The starting design is a 94-residue minibinder that lies against a transposase IS4-like domain-containing protein from Actinomycetes.

Target sequence: MLVIADRGFYRFRLWADAAATGADLLFRMSAGPELPVVEPLPDGSYLSFLLDPRVRGRRSNQKHRGSAVLEEPSGPTVRVIEYEVTNRDGSGDLFCLITTILDPTDAAAAELADAYNQRWGATRSRTGLSS

Starting binder sequence: MIKISEIKYGNDIYLKIRIDGKKFWLTGNLRLDEEEEKAKVYIMKKPKSKEEGKYNPQKLIYEEEYPIEEFEKIKEDFIEFFLKKFEEVEKELQ

All structures and binding effects here come from computation, not from the bench.

The binder's Gly53, Asn56 and Gln58 form backbone hydrogen bonds along the target strand running from Glu82 to Thr86. Nearby, binder Lys16, Arg18 and Lys46 pair with the target's acidic Glu82. Binder Tyr14, Tyr42 and Met44 cover a largely nonpolar target patch around Pro36, Val37 and Pro40. This is our initial working design, and every substitution is made in the binder.

## Candidate 1: position 31

Does Arg31 to Asn improve binding, or is it a liability?

Prediction: It's a liability. The long arginine hydrogen-bonds to the backbone of target Val38, while the shorter asparagine bonds to that of Val37. Binder Tyr55 gains some packing, but Gly53 and Asn56 lose their backbone bonds to the target strand, so the cost may come from a shift in how the binder sits. Arg31 stays.

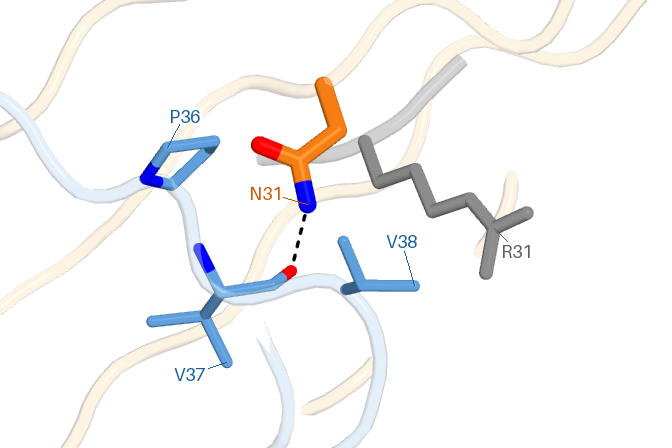
Arg31 to Asn beside target Pro36, Val37 and Val38, with the old side chain gray, the new one orange and the target blue. Only one of the repeated predictions is pictured each time, with dashes for its possible hydrogen bonds; the text follows the consensus of the predictions, so the two can differ.

## Candidate 2: positions 50 and 52

What's the likely effect of Lys50 to Arg together with Glu52 to Lys?

Prediction: Likely no real change in binding. Both sit in a binder loop. Position 50 only grazes target Thr86 with either side chain, and Lys52 still rests on target Arg88, though it gives up Asn87. Neither is kept.

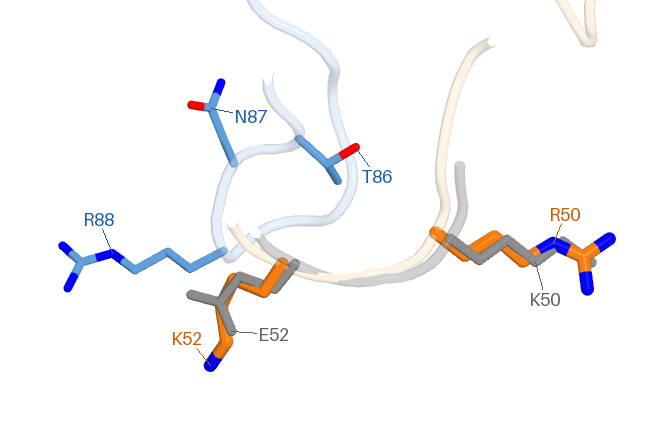
Lys50 to Arg and Glu52 to Lys near target Thr86, Asn87 and Arg88.

## Candidate 3: position 52

In which direction does Glu52 to Lys alone push binding?

Prediction: Nowhere; it stays put. The lysine places a positive charge close to target Arg88, which ought to be repulsive, yet it still packs there. Flexible side chains in a loop can probably keep their charged tips apart. Glu52 remains.

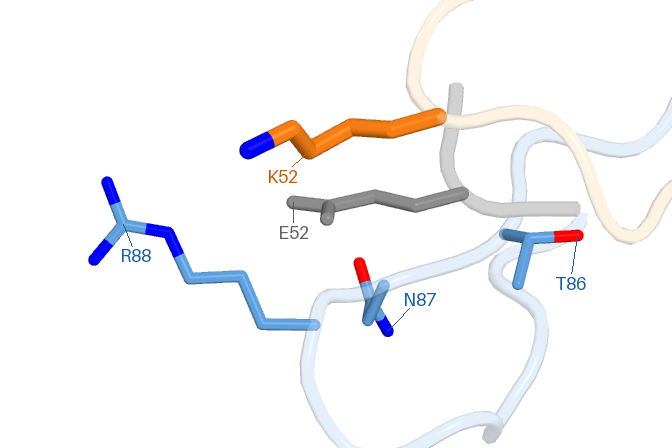
Glu52 to Lys near target Thr86, Asn87 and Arg88.

## Candidate 4: positions 48 and 52

What verdict would you give Lys48 to Val with Glu52 to Asp?

Prediction: Strongly unfavourable; binding drops sharply. Beforehand, Lys48 only brushes target Glu84, and Glu52 lies against target Asn87 and Arg88. Afterwards, the binder cannot be placed reliably. Those modest contacts don't explain so large a loss, and we cannot assign it to either substitution. Both are dropped.

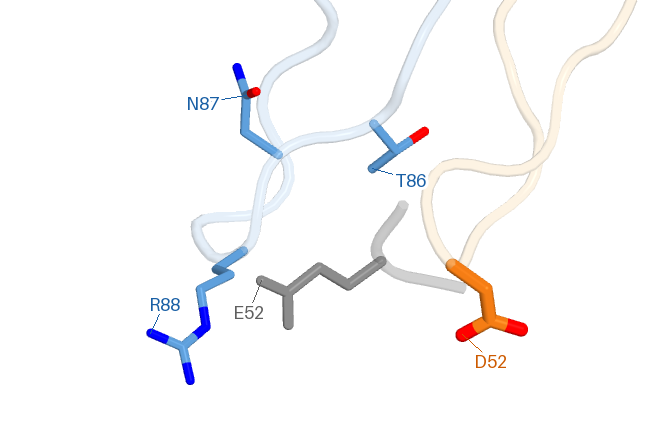
Glu52 to Asp near target Thr86, Asn87 and Arg88.

## Candidate 5: positions 29 and 31

Would Asn29 to Arg with Arg31 to Met tighten or loosen the grip on the target?

Prediction: Loosen it greatly, leaving no dependable bound arrangement. Asn29 had rested on target Val37, and Arg31 had bonded to the Val38 backbone. Methionine's side chain cannot donate that hydrogen bond, and arginine at 29 may crowd the valine. Either could contribute, and neither is kept.

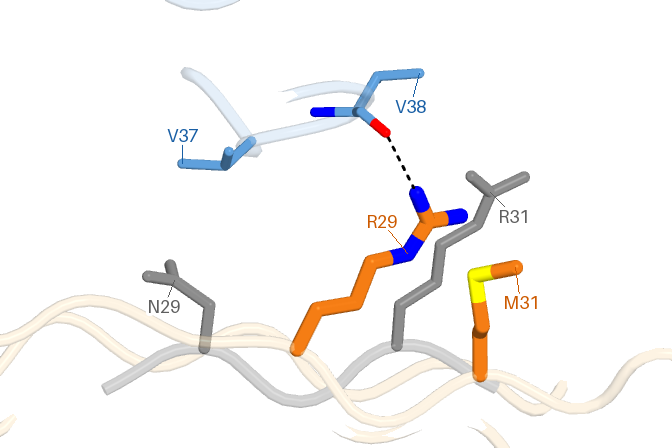
Asn29 to Arg and Arg31 to Met beside target Val37 and Val38.

## Candidate 6: positions 18 and 50

Were the binder to carry Arg18 to Ile and Lys50 to Met, how would it fare against the target?

Prediction: Likely far worse than the working design, with no trustworthy placement. Arg18 forms salt bridges with target Glu34 and Glu82, which isoleucine cannot replace. Lys50 hardly meets target Thr86, so position 18 is the stronger suspect, though it is not isolated here. Both original residues stay.

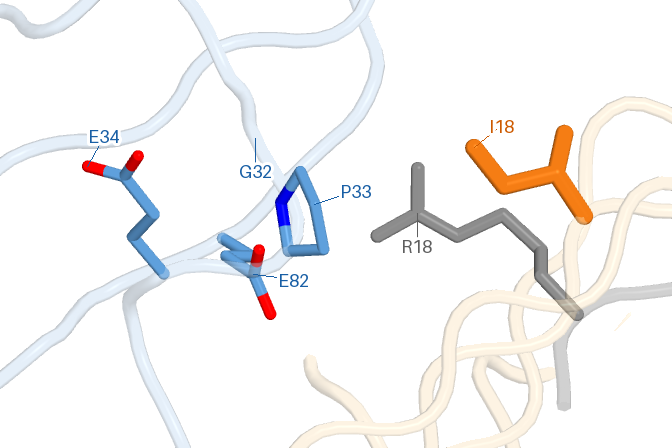
Arg18 to Ile near target Pro33, Glu34 and Glu82.

## Candidate 7: position 52

Does Glu52 to Gln help binding, or hurt it?

Prediction: Neither; it's neutral. Glutamine is similar in size but uncharged, and it loses steady contact with target Asn87 and Arg88. Since lysine is tolerated too, a negative charge here seems dispensable. The working design is unchanged.

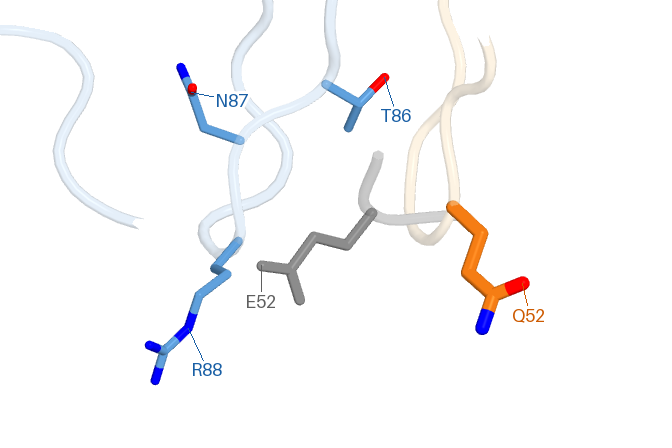
Glu52 to Gln near target Thr86, Asn87 and Arg88.

## Candidate 8: position 56

What's the likely effect of Asn56 to His?

Prediction: Likely about the same binding. Asn56 pairs its backbone with target Glu84 and also hydrogen-bonds to Glu84 and Thr86, whereas histidine just skims Tyr83 and Glu84. The contacts alone would suggest a loss; perhaps the neighbouring backbone bonds suffice. Asn56 stays.

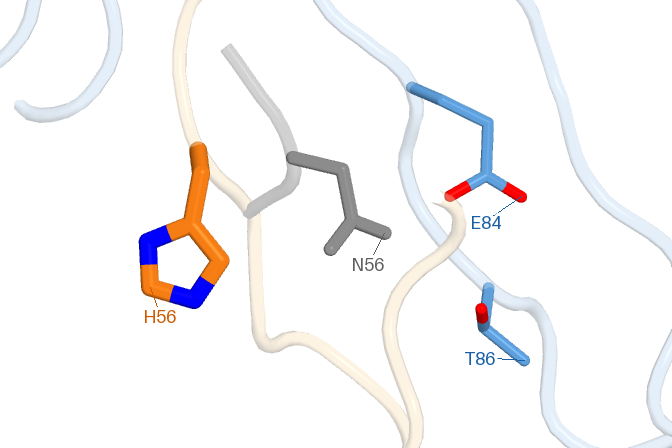
Asn56 to His beside target Glu84 and Thr86.

## Candidate 9: position 51

In which direction does Glu51 to Lys move binding?

Prediction: Neither up nor down. This loop position has only a glancing contact with target Thr86 before and after, so reversing its charge probably matters little. The substitution is not kept.

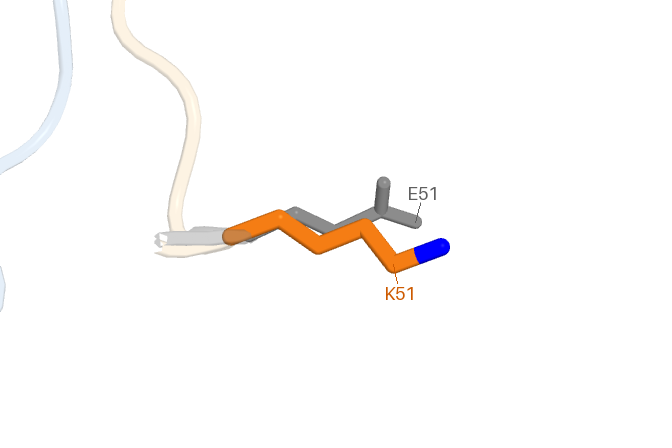
Glu51 to Lys, with no target residue near enough to draw.

## Candidate 10: positions 8 and 46

What verdict would you give Lys8 to Gln with Lys46 to Ile?

Prediction: Favourable; binding goes up. Ile46 gives up lysine's salt bridge with target Glu82, but keeps the packing on Glu82, Tyr83 and Leu94 and adds Glu84. A branched hydrocarbon plausibly suits both the leucine and the nonpolar stems of the glutamates, and isoleucine also favours strands like the one it occupies. Gln8 lightly touches target Arg59 and Pro73, where Lys8 had no lasting contact. The credit belongs to the pair, and both enter the working design.

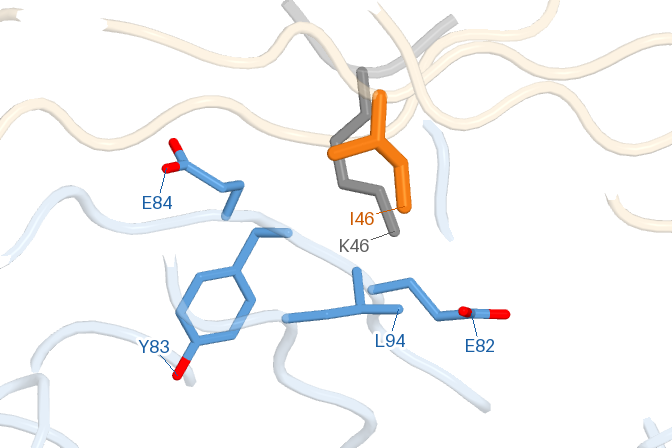
Lys46 to Ile against target Glu82, Tyr83, Glu84 and Leu94.

## Candidate 11: positions 49 and 56

Would Ser49 to Ile with Asn56 to Glu tighten or loosen the grip?

Prediction: Neither, likely. Position 49 bonds to target Thr86 through its backbone, which isoleucine preserves. Glu56 loses the bonds to target Glu84, while binder Tyr55 and Pro57 gain packing around the target helix that carries Ala109 and Ala110. These changes may offset each other, and the pair is set aside.

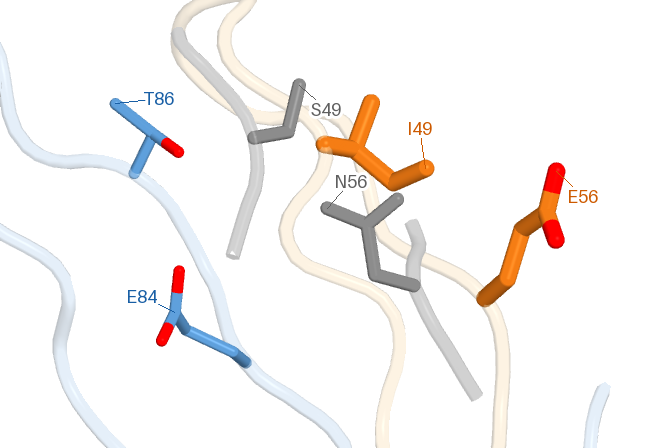
Ser49 to Ile and Asn56 to Glu near target Glu84 and Thr86.

## Candidate 12: position 44

Were the binder to carry Met44 to Phe, how would it fare?

Prediction: Likely on par with the working design. Phenylalanine still covers target Val37 and Tyr46, though it loses Pro40. The patch seems to accept either a flexible or an aromatic hydrophobic side chain. Met44 stays.

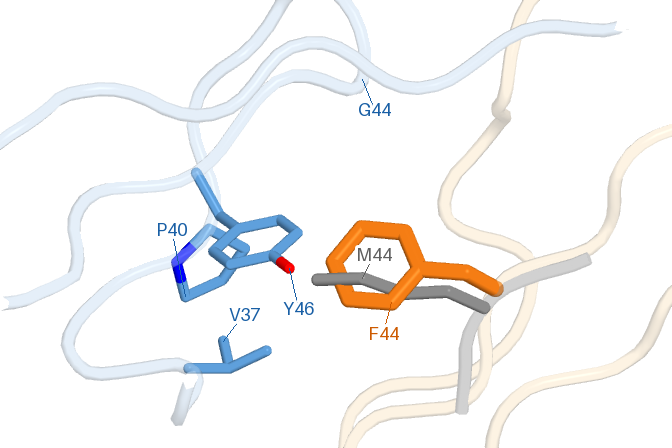
Met44 to Phe among target Val37, Pro40, Gly44 and Tyr46.

## Candidate 13: positions 42 and 47

Does Tyr42 to Leu with Pro47 to Lys improve binding, or is it a liability?

Prediction: It's a serious liability. Leu42 keeps tyrosine's partners, target Val37 and Pro40, and position 47 still only brushes target Glu84. Contacts rearrange farther away, with binder Ile7 leaving target Pro36 and binder Tyr14 leaving target Val38. Losing the broad ring or the rigid proline may alter the binder's shape, but the local contacts don't settle the cause. Neither is kept.

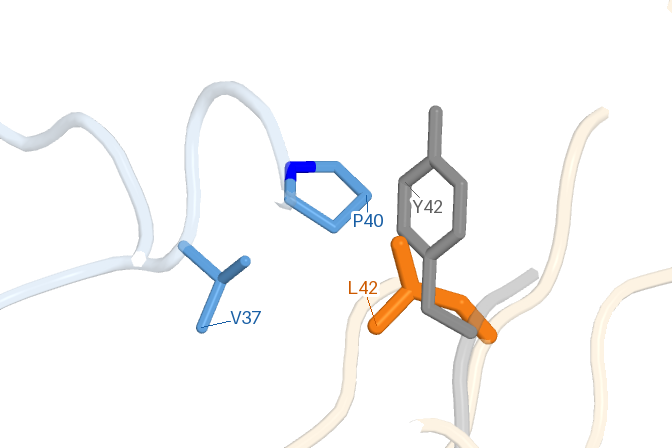
Tyr42 to Leu against target Val37 and Pro40.

## Candidate 14: position 56

What's the likely effect of Asn56 to Ser?

Prediction: Likely no real change in binding. Serine retains the backbone pairing and packing with target Glu84, but loses the additional hydrogen bond. Together with the histidine result, this suggests that the asparagine side chain is not essential. The working design stands.

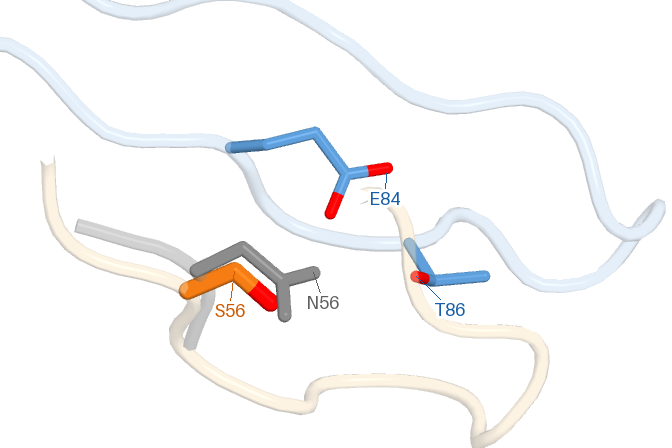
Asn56 to Ser beside target Glu84 and Thr86.

## Candidate 15: position 18

In which direction does Arg18 to Lys push binding?

Prediction: It stays level. Lysine keeps the salt bridge with target Glu82 and loses arginine's packing on target Leu94. Set beside the pair containing Ile18, this suggests that positive charge matters more than exact shape. Arg18 remains.

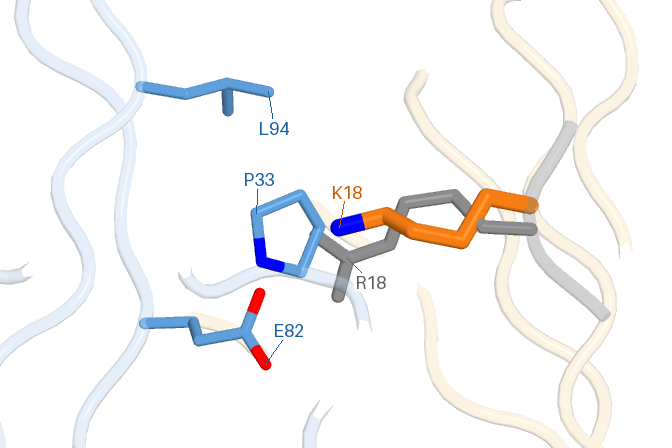
Arg18 to Lys near target Pro33, Glu82 and Leu94.

## Candidate 16: position 46

What verdict would you give Ile46 to Tyr?

Prediction: Unfavourable; binding goes down. The tyrosine reaches target Glu82 and Leu94 but loses Tyr83 and Glu84, and binder Asn56 also stops packing on Glu84. Binder Arg18 regains its salt bridge with target Glu34, evidently without making up the difference. A large, flat ring may fit this spot less closely than isoleucine, which stays.

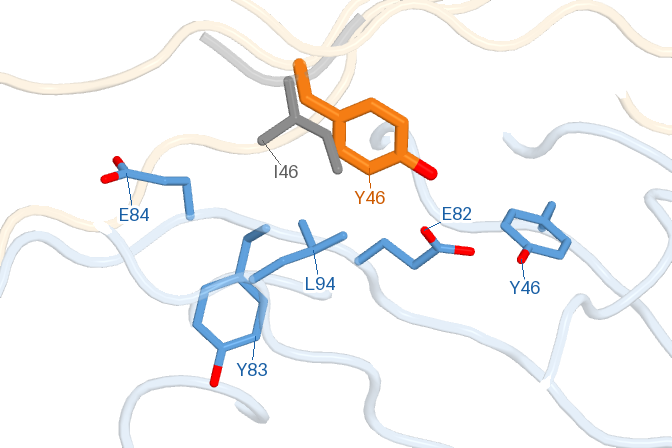
Ile46 to Tyr among target Tyr46, Glu82, Tyr83, Glu84 and Leu94.

## Candidate 17: positions 55 and 58

Would Tyr55 to Glu with Gln58 to Glu tighten or loosen the grip?

Prediction: Loosen it severely; no reliable complex emerges. Tyr55 had packed on target Tyr83, Ala110 and Ala113, while Gln58 had bonded to the backbones of target Gly44 and Glu82. The pair replaces a ring on a nonpolar surface with a charge and puts another acid beside target Glu82. Both are plausible causes, and both are discarded.

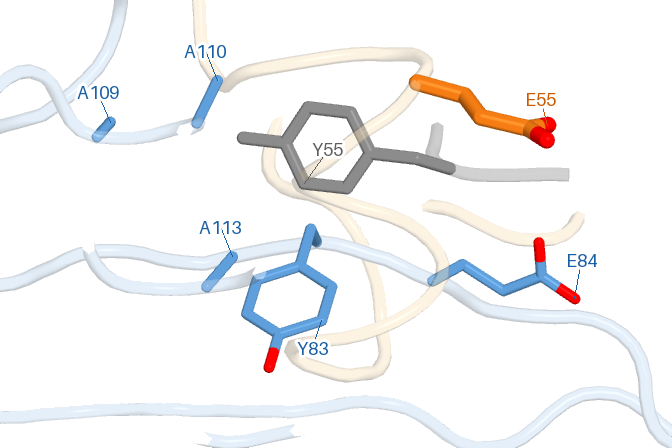
Tyr55 to Glu, laid onto the working design's pose, near target Tyr83, Glu84, Ala109, Ala110 and Ala113.

## Candidate 18: position 10

Were the binder to carry Gly10 to Lys, how would it fare?

Prediction: Likely better than the working design. Glycine only grazes target Glu72, and lysine makes no steady contact at all. Instead, binder Asp12 gains a salt bridge with target Arg59, Ile13 packs on target Pro73, and Arg31 packs on target Val38, while binder Ile7 and Tyr9 shed some contacts. The benefit looks indirect: replacing a flexible glycine may reposition the end of this strand and the adjoining loop. Lys10 is carried forward.

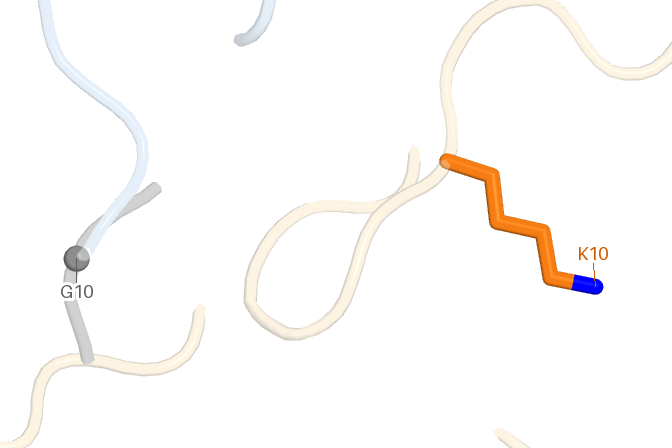
Gly10 to Lys, with the Gly10 binder laid onto the Lys10 pose and no target residue near enough to draw.

## What this target wants

The best design overall carries Lys8 to Gln, Gly10 to Lys and Lys46 to Ile. It is predicted to bind far better than the starting design, with a confidently modelled interface.

Final binder sequence: MIKISEIQYKNDIYLKIRIDGKKFWLTGNLRLDEEEEKAKVYIMKIPKSKEEGKYNPQKLIYEEEYPIEEFEKIKEDFIEFFLKKFEEVEKELQ

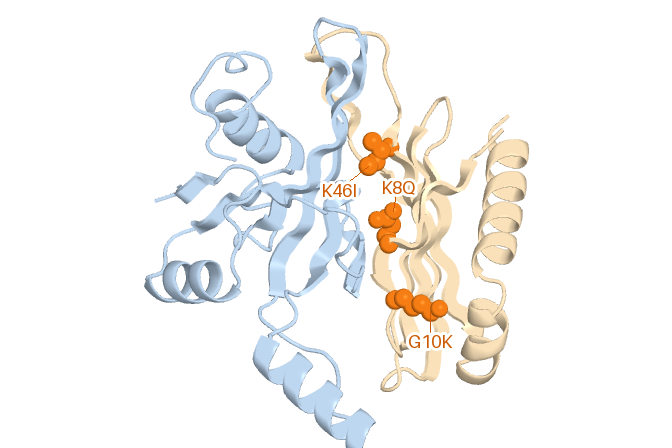
The whole final complex, with the target pale blue, the binder pale orange and the side chains that differ from the start as orange spheres.

The predictions favour a binder that follows the target's Glu82 to Thr86 strand with backbone hydrogen bonds, here from binder positions 49, 53, 56 and 58. Beside that strand they favour a compact hydrophobic residue at binder position 46, with isoleucine ahead of tyrosine, and positive charge facing target Glu82, supplied by Lys16 and either arginine or lysine at 18.

The target's nonpolar surfaces are covered by binder Tyr14, Tyr42, methionine or phenylalanine at 44, and Tyr55. The predictions also prefer a long hydrogen-bond donor at binder position 31, reaching the backbone of target Val38, and lysine over glycine at 10, which lets Asp12 and Ile13 engage the target.

Binder positions 50, 51, 52 and 56 tolerate several polar side chains without predicted gain. The changes to avoid are asparagine at 31, tyrosine at 46, and the pairs with large predicted losses: Val48 with Asp52, Arg29 with Met31, Ile18 with Met50, Leu42 with Lys47, and Glu55 with Glu58. Within each pair, the individual blame remains uncertain.